# Minibinder Variants Against a LEA-2 Domain

## The target and its site

The target is a LEA-2 subgroup domain from a late embryogenesis abundant protein of rosids, a protein family associated with tolerance of drying.

Target sequence: MTLLVTLKVTNADVYSFDFTALDVAVDYRGKTLGHVSSDGGHVTAFGSSFLEAETELDGVTVFADVIHLIHDLAKGSVEFDTVTETNGKLGVFFFRFPLKAKIACGIMVDTVNQTISHQSCRPV

The binder is a 67-residue minibinder with two strands followed by two helices.

Starting binder: MNQTIDLPVKLRLPEKDEDGKPKEIQLFKVSIDNSEYIDEAVAEEGKENPEEYRKFMEDLKKARAAN

This is the structural model for those sequences.
Amino acid sequence: MTLLVTLKVTNADVYSFDFTALDVAVDYRGKTLGHVSSDGGHVTAFGSSFLEAETELDGVTVFADVIHLIHDLAKGSVEFDTVTETNGKLGVFFFRFPLKAKIACGIMVDTVNQTISHQSCRPV
Amino acid sequence: MNQTIDLPVKLRLPEKDEDGKPKEIQLFKVSIDNSEYIDEAVAEEGKENPEEYRKFMEDLKKARAAN
């Protein structure tokens, strides 16, 4: 049994983003559910880019996490943590501006409405 | 700077569907508006490169005005 976590990054703006590194770790209850890594990519102005990660669920600890996840889904609220690290350049016209960021977030999702009920992020 | 991140979380089962492909169940999906965090990251980088930051922000304003 495998947990799939995907990211679709969509720009709704005039800048482009050329990344040389993009890493996203997704944790649930202190356990990494997925780790998305890419060593290069491009998101155009008003464009999208897709990333996907897999993590294999096994053992007794994995059963407990799945039960908790099902319970959270039934309650309509799931909490998880992310750590995103990226290195690249933003572009407008011919100008390029460096972007280097490492951000840790705690995210609470309202799964009934499919919205974020709470998000707290900090630079690392 | 307007960016959204869609985060679909799915479960791939060991069982196969009727076509012999792995079964997948989407557990939830959320869309995250990342705009403030991108703005903060650009501003932080701009502290190290203030003139480059000013030029970039000026070009960004021009590009937005053209659209």
């Amino acid at each position: 049994m495998t947990l799939l976590v995907t990211l679709k990054v969509t720009n709704a703006d005039v800048y482009s983003f050329d990344f040389t590194a993009l890493d996203v770790a997704v944790d649930y209850r202190g356990k990494t559910l997925g780790h998305v890594s890419s060593d290069g990519g491009h998101v155009t102005a008003f464009g999208s880019s897709f990333l996907e990660a897999e993590t294999e669920l096994d053992g007794v600890t994995v059963f407990a996490d799945v039960i908790h996840l099902i319970h959270d889904l039934a309650k309509g609220s799931v909490e998880f943590d992310t750590v995103t690290e990226t290195n690249g350049k933003l572009g407008v016209f011919f100008f390029r501006f460096p972007l280097k960021a490492k951000i840790a977030c705690g995210i609470m999702v309202d799964t009934v409405n499919q919205t974020i009920s709470h998000q707290s992020c900090r630079p690392v | 700077m307007n960016q959204t991140i869609d985060l679909p979380v799915k479960l791939r089962l060991p069982e196969k569907d009727e076509d012999g492909k792995p079964k997948e169940i989407q557990l939830f999906k959320v869309s995250i508006d990342n705009s403030e965090y991108i703005d903060e990251a650009v501003a932080e980088e701009g502290k190290e490169n203030p003139e480059e930051y000013r030029k970039f922000m000026e070009d960004l304003k021009k590009a937005r005005a053209a659209n």

Both the structures and the effects of each change are computed by a prediction model, not measured, so real binding remains unknown.

The site has three parts. The target's edge strand, T2 to N11, pairs backbone to backbone with binder strand 1. A mostly greasy surface, including L69, L73, F80, V109 and I116, lies under binder strand 2. An aromatic patch, F93, F95 and F97, faces the helices. The starting design is the first reference, and each variant is compared with the best design so far.

## The strands and helix 2

The first variant combines F28W in strand 2, I38M in helix 1 and R64L in helix 2. The modeled complex suggests that this trio loosens binding compared with the reference. F28 packs on target L73, V78, F80, V109 and T111, I38 has only a marginal contact with Y15, and R64 forms a salt bridge with D13. The new side chains are not placed reliably. One plausible cost is charge, since leucine cannot replace arginine's salt bridge, but the three replacements are not separated. The reference stays.

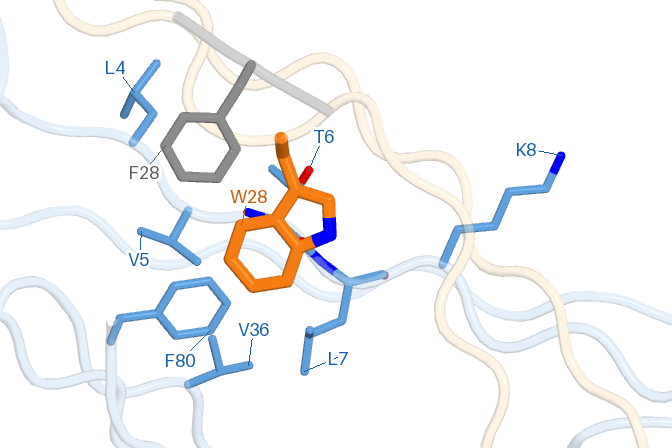
The F28W replacement, old side chain gray and new one orange, laid onto the reference pose beside target residues in blue, including L4, V5, L7 and F80. Throughout, dashed lines are the polar contacts of just the one model drawn; the text follows the consensus of the predictions, so the two can differ.

Next is E52K, alone, in helix 2. Entry: E52K, binder against the target, no predicted change from the reference. E52 lies against target F95 and F97, and K52 does the same. These partners are uncharged aromatics, which may be why reversing the charge matters little. The reference stays.

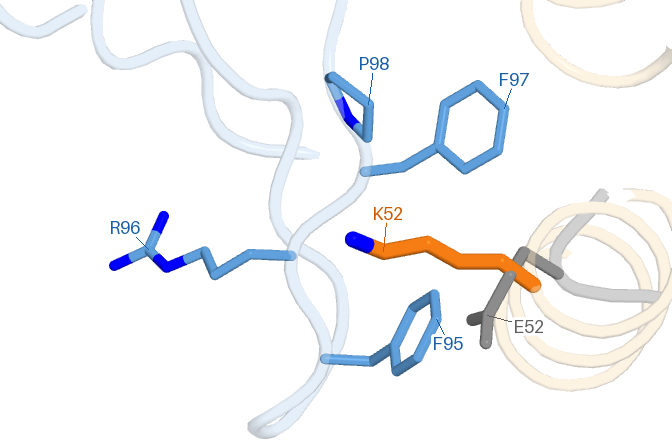
E52K beside target F95, R96, F97 and P98.

The third variant joins V9W in strand 1, K29T in strand 2 and N67V at the C-terminal end. The model suggests that the set leaves affinity for the target where it was. V9 packs on target L3 and V5, K29 only grazes Q114, and N67 rests on V14. The replacements have no dependable placement, so the contacts cannot explain the result. The reference stays.

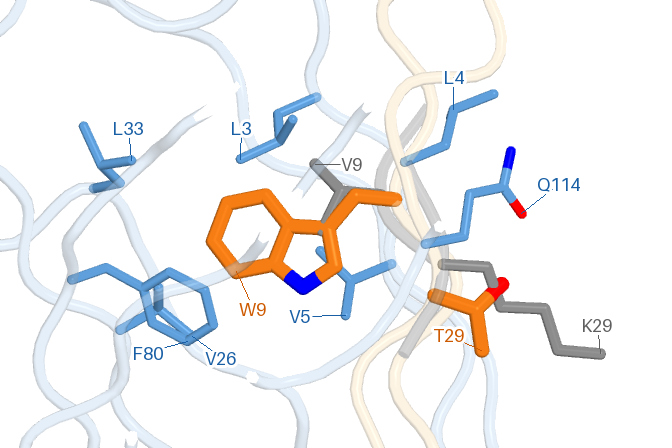
V9W and K29T beside target residues including L3, V5, F80 and Q114.

V30Q, in the middle of strand 2, is tried alone. The entry for V30Q lists its predicted effect on binding as strongly favorable. V30 packs on target V109, T115 and I116. Q30 instead hydrogen-bonds to T82 and packs on T82, I116 and Q119. The likely reason is polarity: glutamine can hydrogen-bond to polar neighbors that valine can only touch. V30Q is carried forward in the new reference.

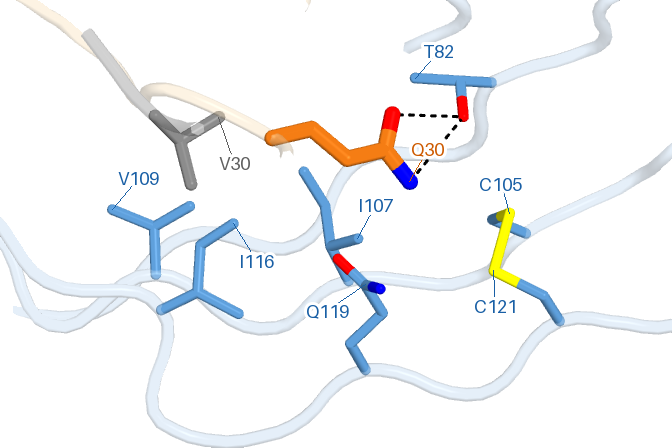
V30Q beside target residues including T82, V109, I116 and Q119.

## The paired edge

The next variant brings together N2G in the N-terminal loop, L7Q in strand 1 and Y37E in helix 1. If I had to sum up the trio in a word, it'd be worse, and by a large predicted margin. N2 holds A12 and D13 of the target through backbone hydrogen bonds, L7 packs on target L7, V24 and T82, and Y37 packs on I103, C121 and P123 while hydrogen-bonding to the backbone of C121. None of the new residues is placed reliably. Putting polar glutamine among greasy neighbors is one plausible cost, but nothing here isolates it. The reference stays.

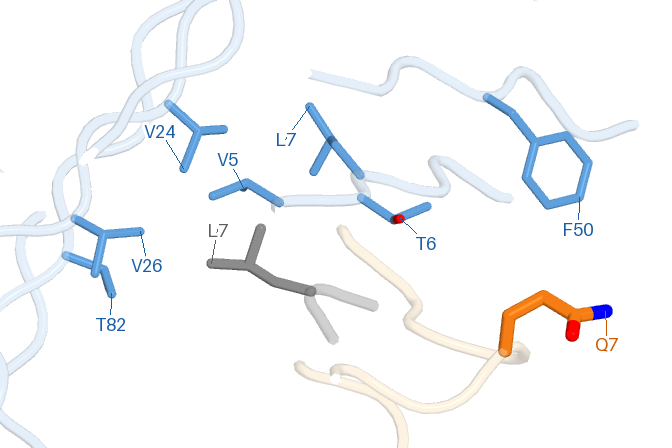
L7Q laid onto the reference pose, beside target residues including V5, L7, V24 and T82.

V9I, alone in strand 1, adds a single carbon to the side chain. Due to V9I, the predicted interaction is undermined. Yet I9 packs on the same target residues as V9, L3 and V5. Elsewhere, binder L7 loses T82 and F28 loses V26, while Q26 gains a backbone hydrogen bond to Q114. The contacts at position 9 do not explain the drop. The reference stays.

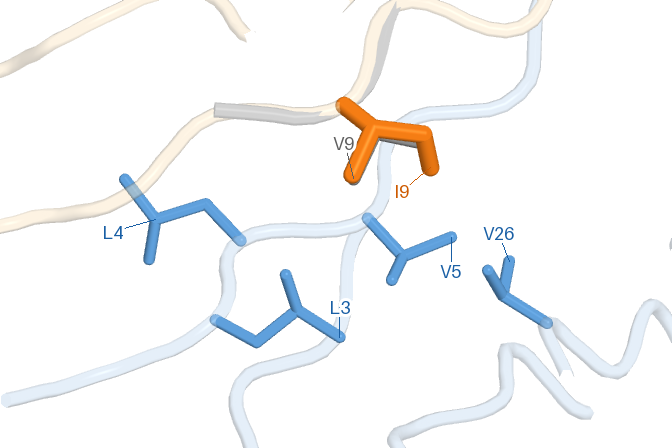
V9I beside target L3, L4, V5 and V26.

Three replacements follow together: P8V in strand 1, with E40R and A41S in helix 1. The modeled complex suggests that this set tightens binding compared with the reference. V8 keeps the backbone pairing with target T6 but loses P8's side-chain packing there. R40 packs on P123, which E40 barely reaches. S41 hydrogen-bonds to the backbone of K100, where A41 makes only faint contacts. Serine's hydroxyl offers a bond that alanine cannot, a plausible contribution, though the credit remains shared. All three are carried forward.

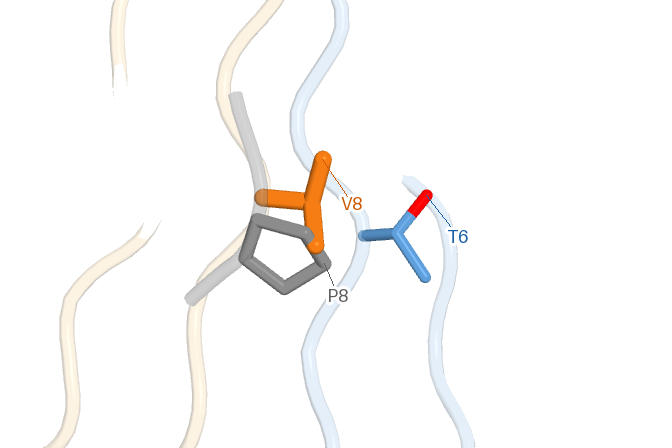
P8V beside target T6.

## Helix 2 and the N-terminal loop

D59A, in helix 2, is tested alone. Entry: D59A, binder against the target, no predicted change from the reference. D59 packs on target V92 and F93, while A59 packs on F95, and neighboring F56 gains G91. D59 has no charged partner in the model, so losing its charge plausibly costs little. The reference stays.

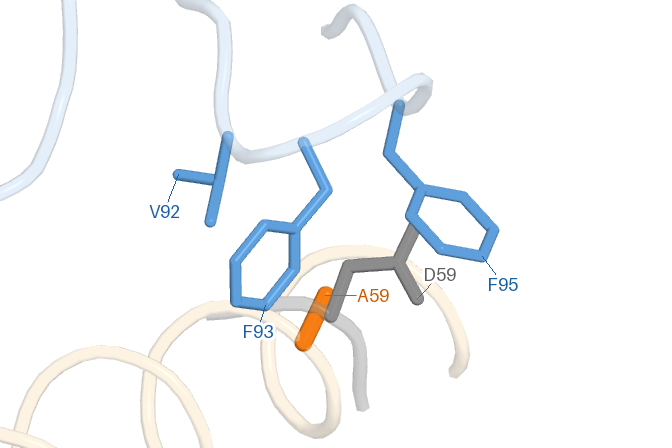
D59A beside target V92, F93 and F95.

M1N, also alone, changes the first residue of the N-terminal loop. The model suggests that M1N leaves affinity for the target where it was. M1 packs on Y15 and L90, whereas N1 has only a slight contact with A12. The greasy contact at this end therefore seems dispensable. The reference stays.

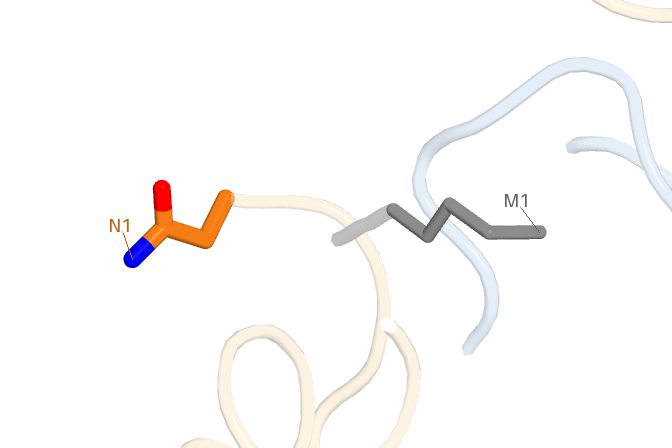
M1N, with the old binder laid onto the new pose; no target residue is close enough to be drawn.

## Strand ends and helix 1

The next variant has R12F in strand 1, I32M in strand 2 and Y37F in helix 1. The entry for the trio lists its predicted effect on binding as null. F12 keeps the backbone pairing with target T2 but gives up R12's salt bridge with E54. M32 still packs on I103 and exchanges C105 for C121. F37 keeps Y37's contacts with I103, R122 and P123 and adds C121. Y37 makes no hydrogen bond in this reference, so losing its hydroxyl plausibly costs little. The reference stays.

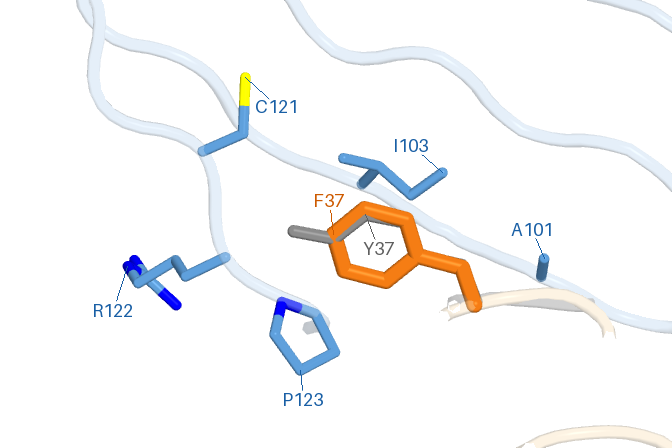
Y37F beside target A101, I103, C121, R122 and P123.

F28I and I32H in strand 2 are then joined by R64E in helix 2. If I had to sum up this trio in a word, it'd be worse, as predicted. I28 keeps F80 and V109 but loses V26, T82 and I107. H32 gives up I103 and C105 for a faint touch on Q119. E64 puts a negative charge near the target's negative D13, where R64 had a salt bridge. That repulsion is a plausible cost, though the three are not separated. The reference stays.

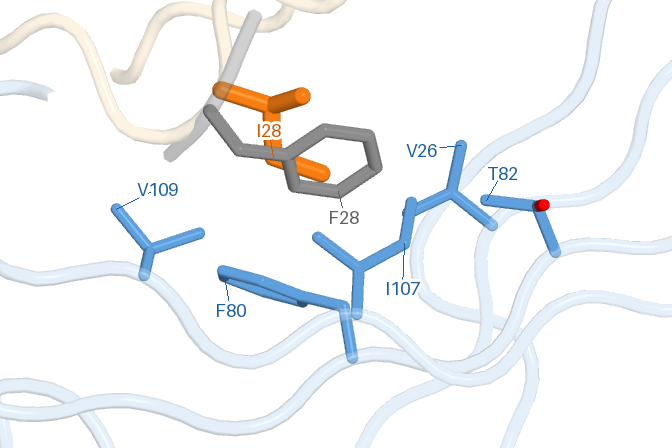
F28I beside target V26, F80, T82, I107 and V109.

M1S, Y37E and D59A now come together, from the N-terminal loop, helix 1 and helix 2. Due to this set, the predicted interaction is reinforced. S1 keeps Y15 but drops L90. E37 leaves I103, R122 and P123, packs on A101 and hydrogen-bonds to the backbone of K102. A59 again packs on F95. D59A alone is neutral, so the gain plausibly comes from M1S, Y37E or the combination. All three are carried forward.

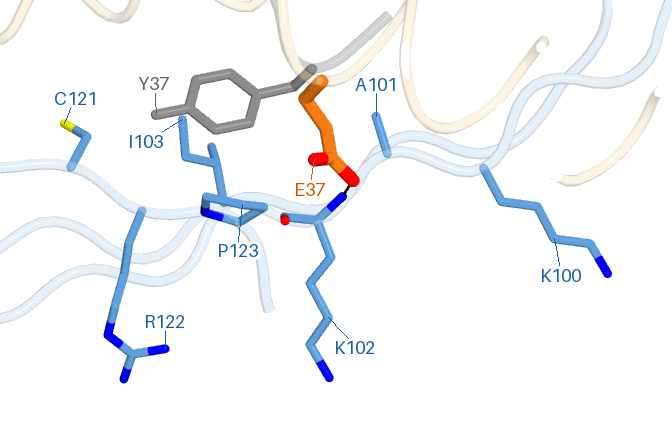
Y37E beside target residues including A101, K102, I103 and P123.

## Strand 1 and the aromatic patch

V9A and L11M in strand 1 are paired with E45A in helix 1. The modeled complex suggests that they do not change binding compared with the reference. A9 barely reaches L4 and V5, M11 adds L33 and V66 to its contact with target M1, and A45 keeps F97 but loses P98. The longer methionine may offset what the small alanine gives up. The reference stays.

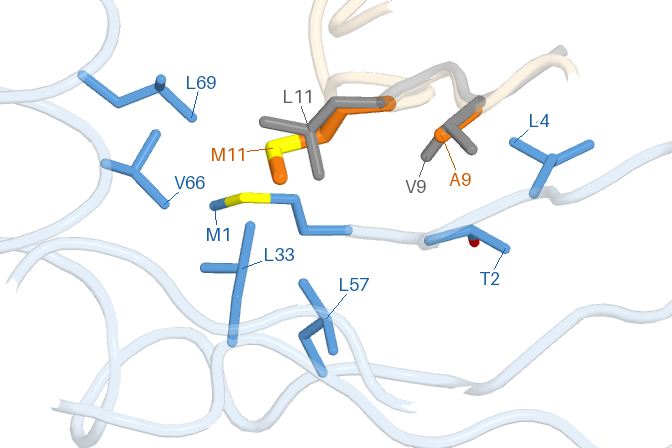
L11M and V9A beside target residues including M1, L33, V66 and L69.

E52K returns, alone, on the newer reference. Entry: E52K, binder against the target, again no predicted change. E52 only brushes F97, while K52 packs on it. E37 loses its hydrogen bond to K102. An uncharged aromatic partner plausibly makes the charge at position 52 unimportant. The reference stays.

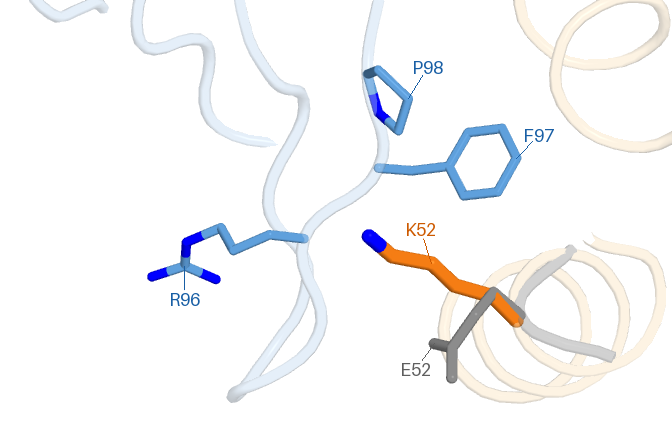
E52K on the newer reference, beside target R96, F97 and P98.

Then F28M in strand 2, E45R in helix 1 and F56L in helix 2 are combined. The model suggests that this trio leaves affinity for the target lower than before. M28 keeps F80 and I107 and gains V109, but loses V26 and T82. R45 gains a hydrogen bond to the backbone of R96. L56 keeps F95 and F97 but loses L90, G91 and V92. Leucine is smaller than phenylalanine, a plausible part of the cost, though not an isolated one. The reference stays.

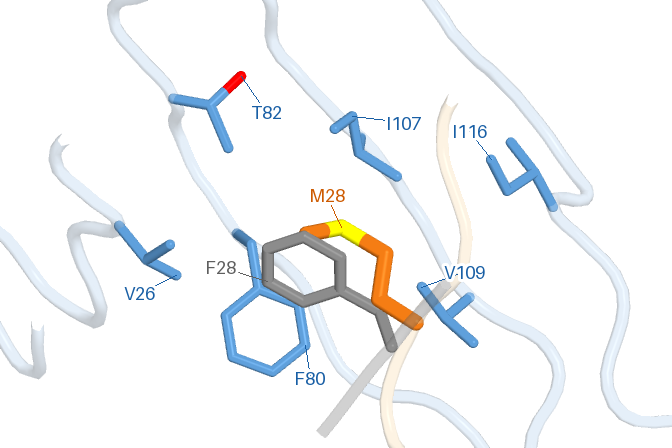
F28M beside target residues including V26, F80, T82 and I107.

The last variant holds D6Y in strand 1, V42T in helix 1 and F56Y in helix 2. The entry for this trio lists its predicted effect on binding as null. Y6 keeps the backbone pairing with target K8 and also packs on it, and T42 stays on F97. Y56 keeps L90, V92 and F97 but loses G91 and F95. Keeping an aromatic ring at position 56 may help preserve the fit. The reference stays.

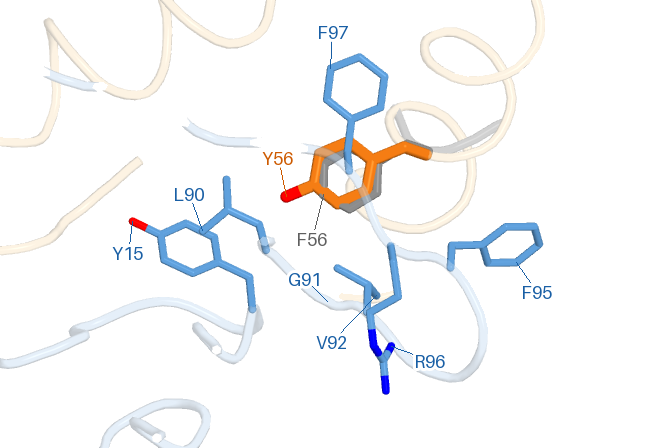
F56Y beside target residues including L90, V92, F95 and F97.

The best design overall carries M1S, P8V, V30Q, Y37E, E40R, A41S and D59A, and is predicted to bind far better than the starting design.

Final binder: SNQTIDLVVKLRLPEKDEDGKPKEIQLFKQSIDNSEEIDRSVAEEGKENPEEYRKFMEALKKARAAN

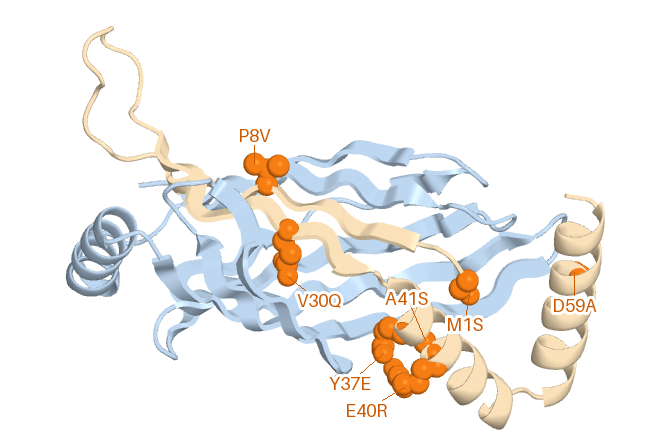
The whole final complex, target pale blue and binder pale orange, with side chains that differ from the start as orange spheres.

## What this target wants from a binder

The predictions favor a binder strand paired along the target's T2 to A12 edge, with greasy side chains from strand 2 and the helices covering the surfaces beside it.

The clearest lesson is at position 30, where glutamine alone brings a large predicted gain beside T82 and Q119. Position 28 favors phenylalanine: tryptophan, isoleucine and methionine all appear in weaker variants, though never alone. Position 56 seems to want an aromatic, since tyrosine sits in a neutral set and leucine in a weaker one. Arginine at 64 suits the target's D13, and both sets that remove it are predicted to be worse.

In helix 1, serine at 41, arginine at 40 and glutamate at 37 belong to improved sets, but none is proven alone. Glutamate 37 also appears in the much weaker set with N2G and L7Q, and its bond to K102 disappears in two variants without a predicted loss.

Positions 1, 52 and 59 are tolerant. Position 9 is harder to read: isoleucine alone is worse, while tryptophan and alanine sit in neutral sets. The predictions advise against putting a negative charge near D13, shrinking the aromatics at 28 and 56, or combining N2G with L7Q.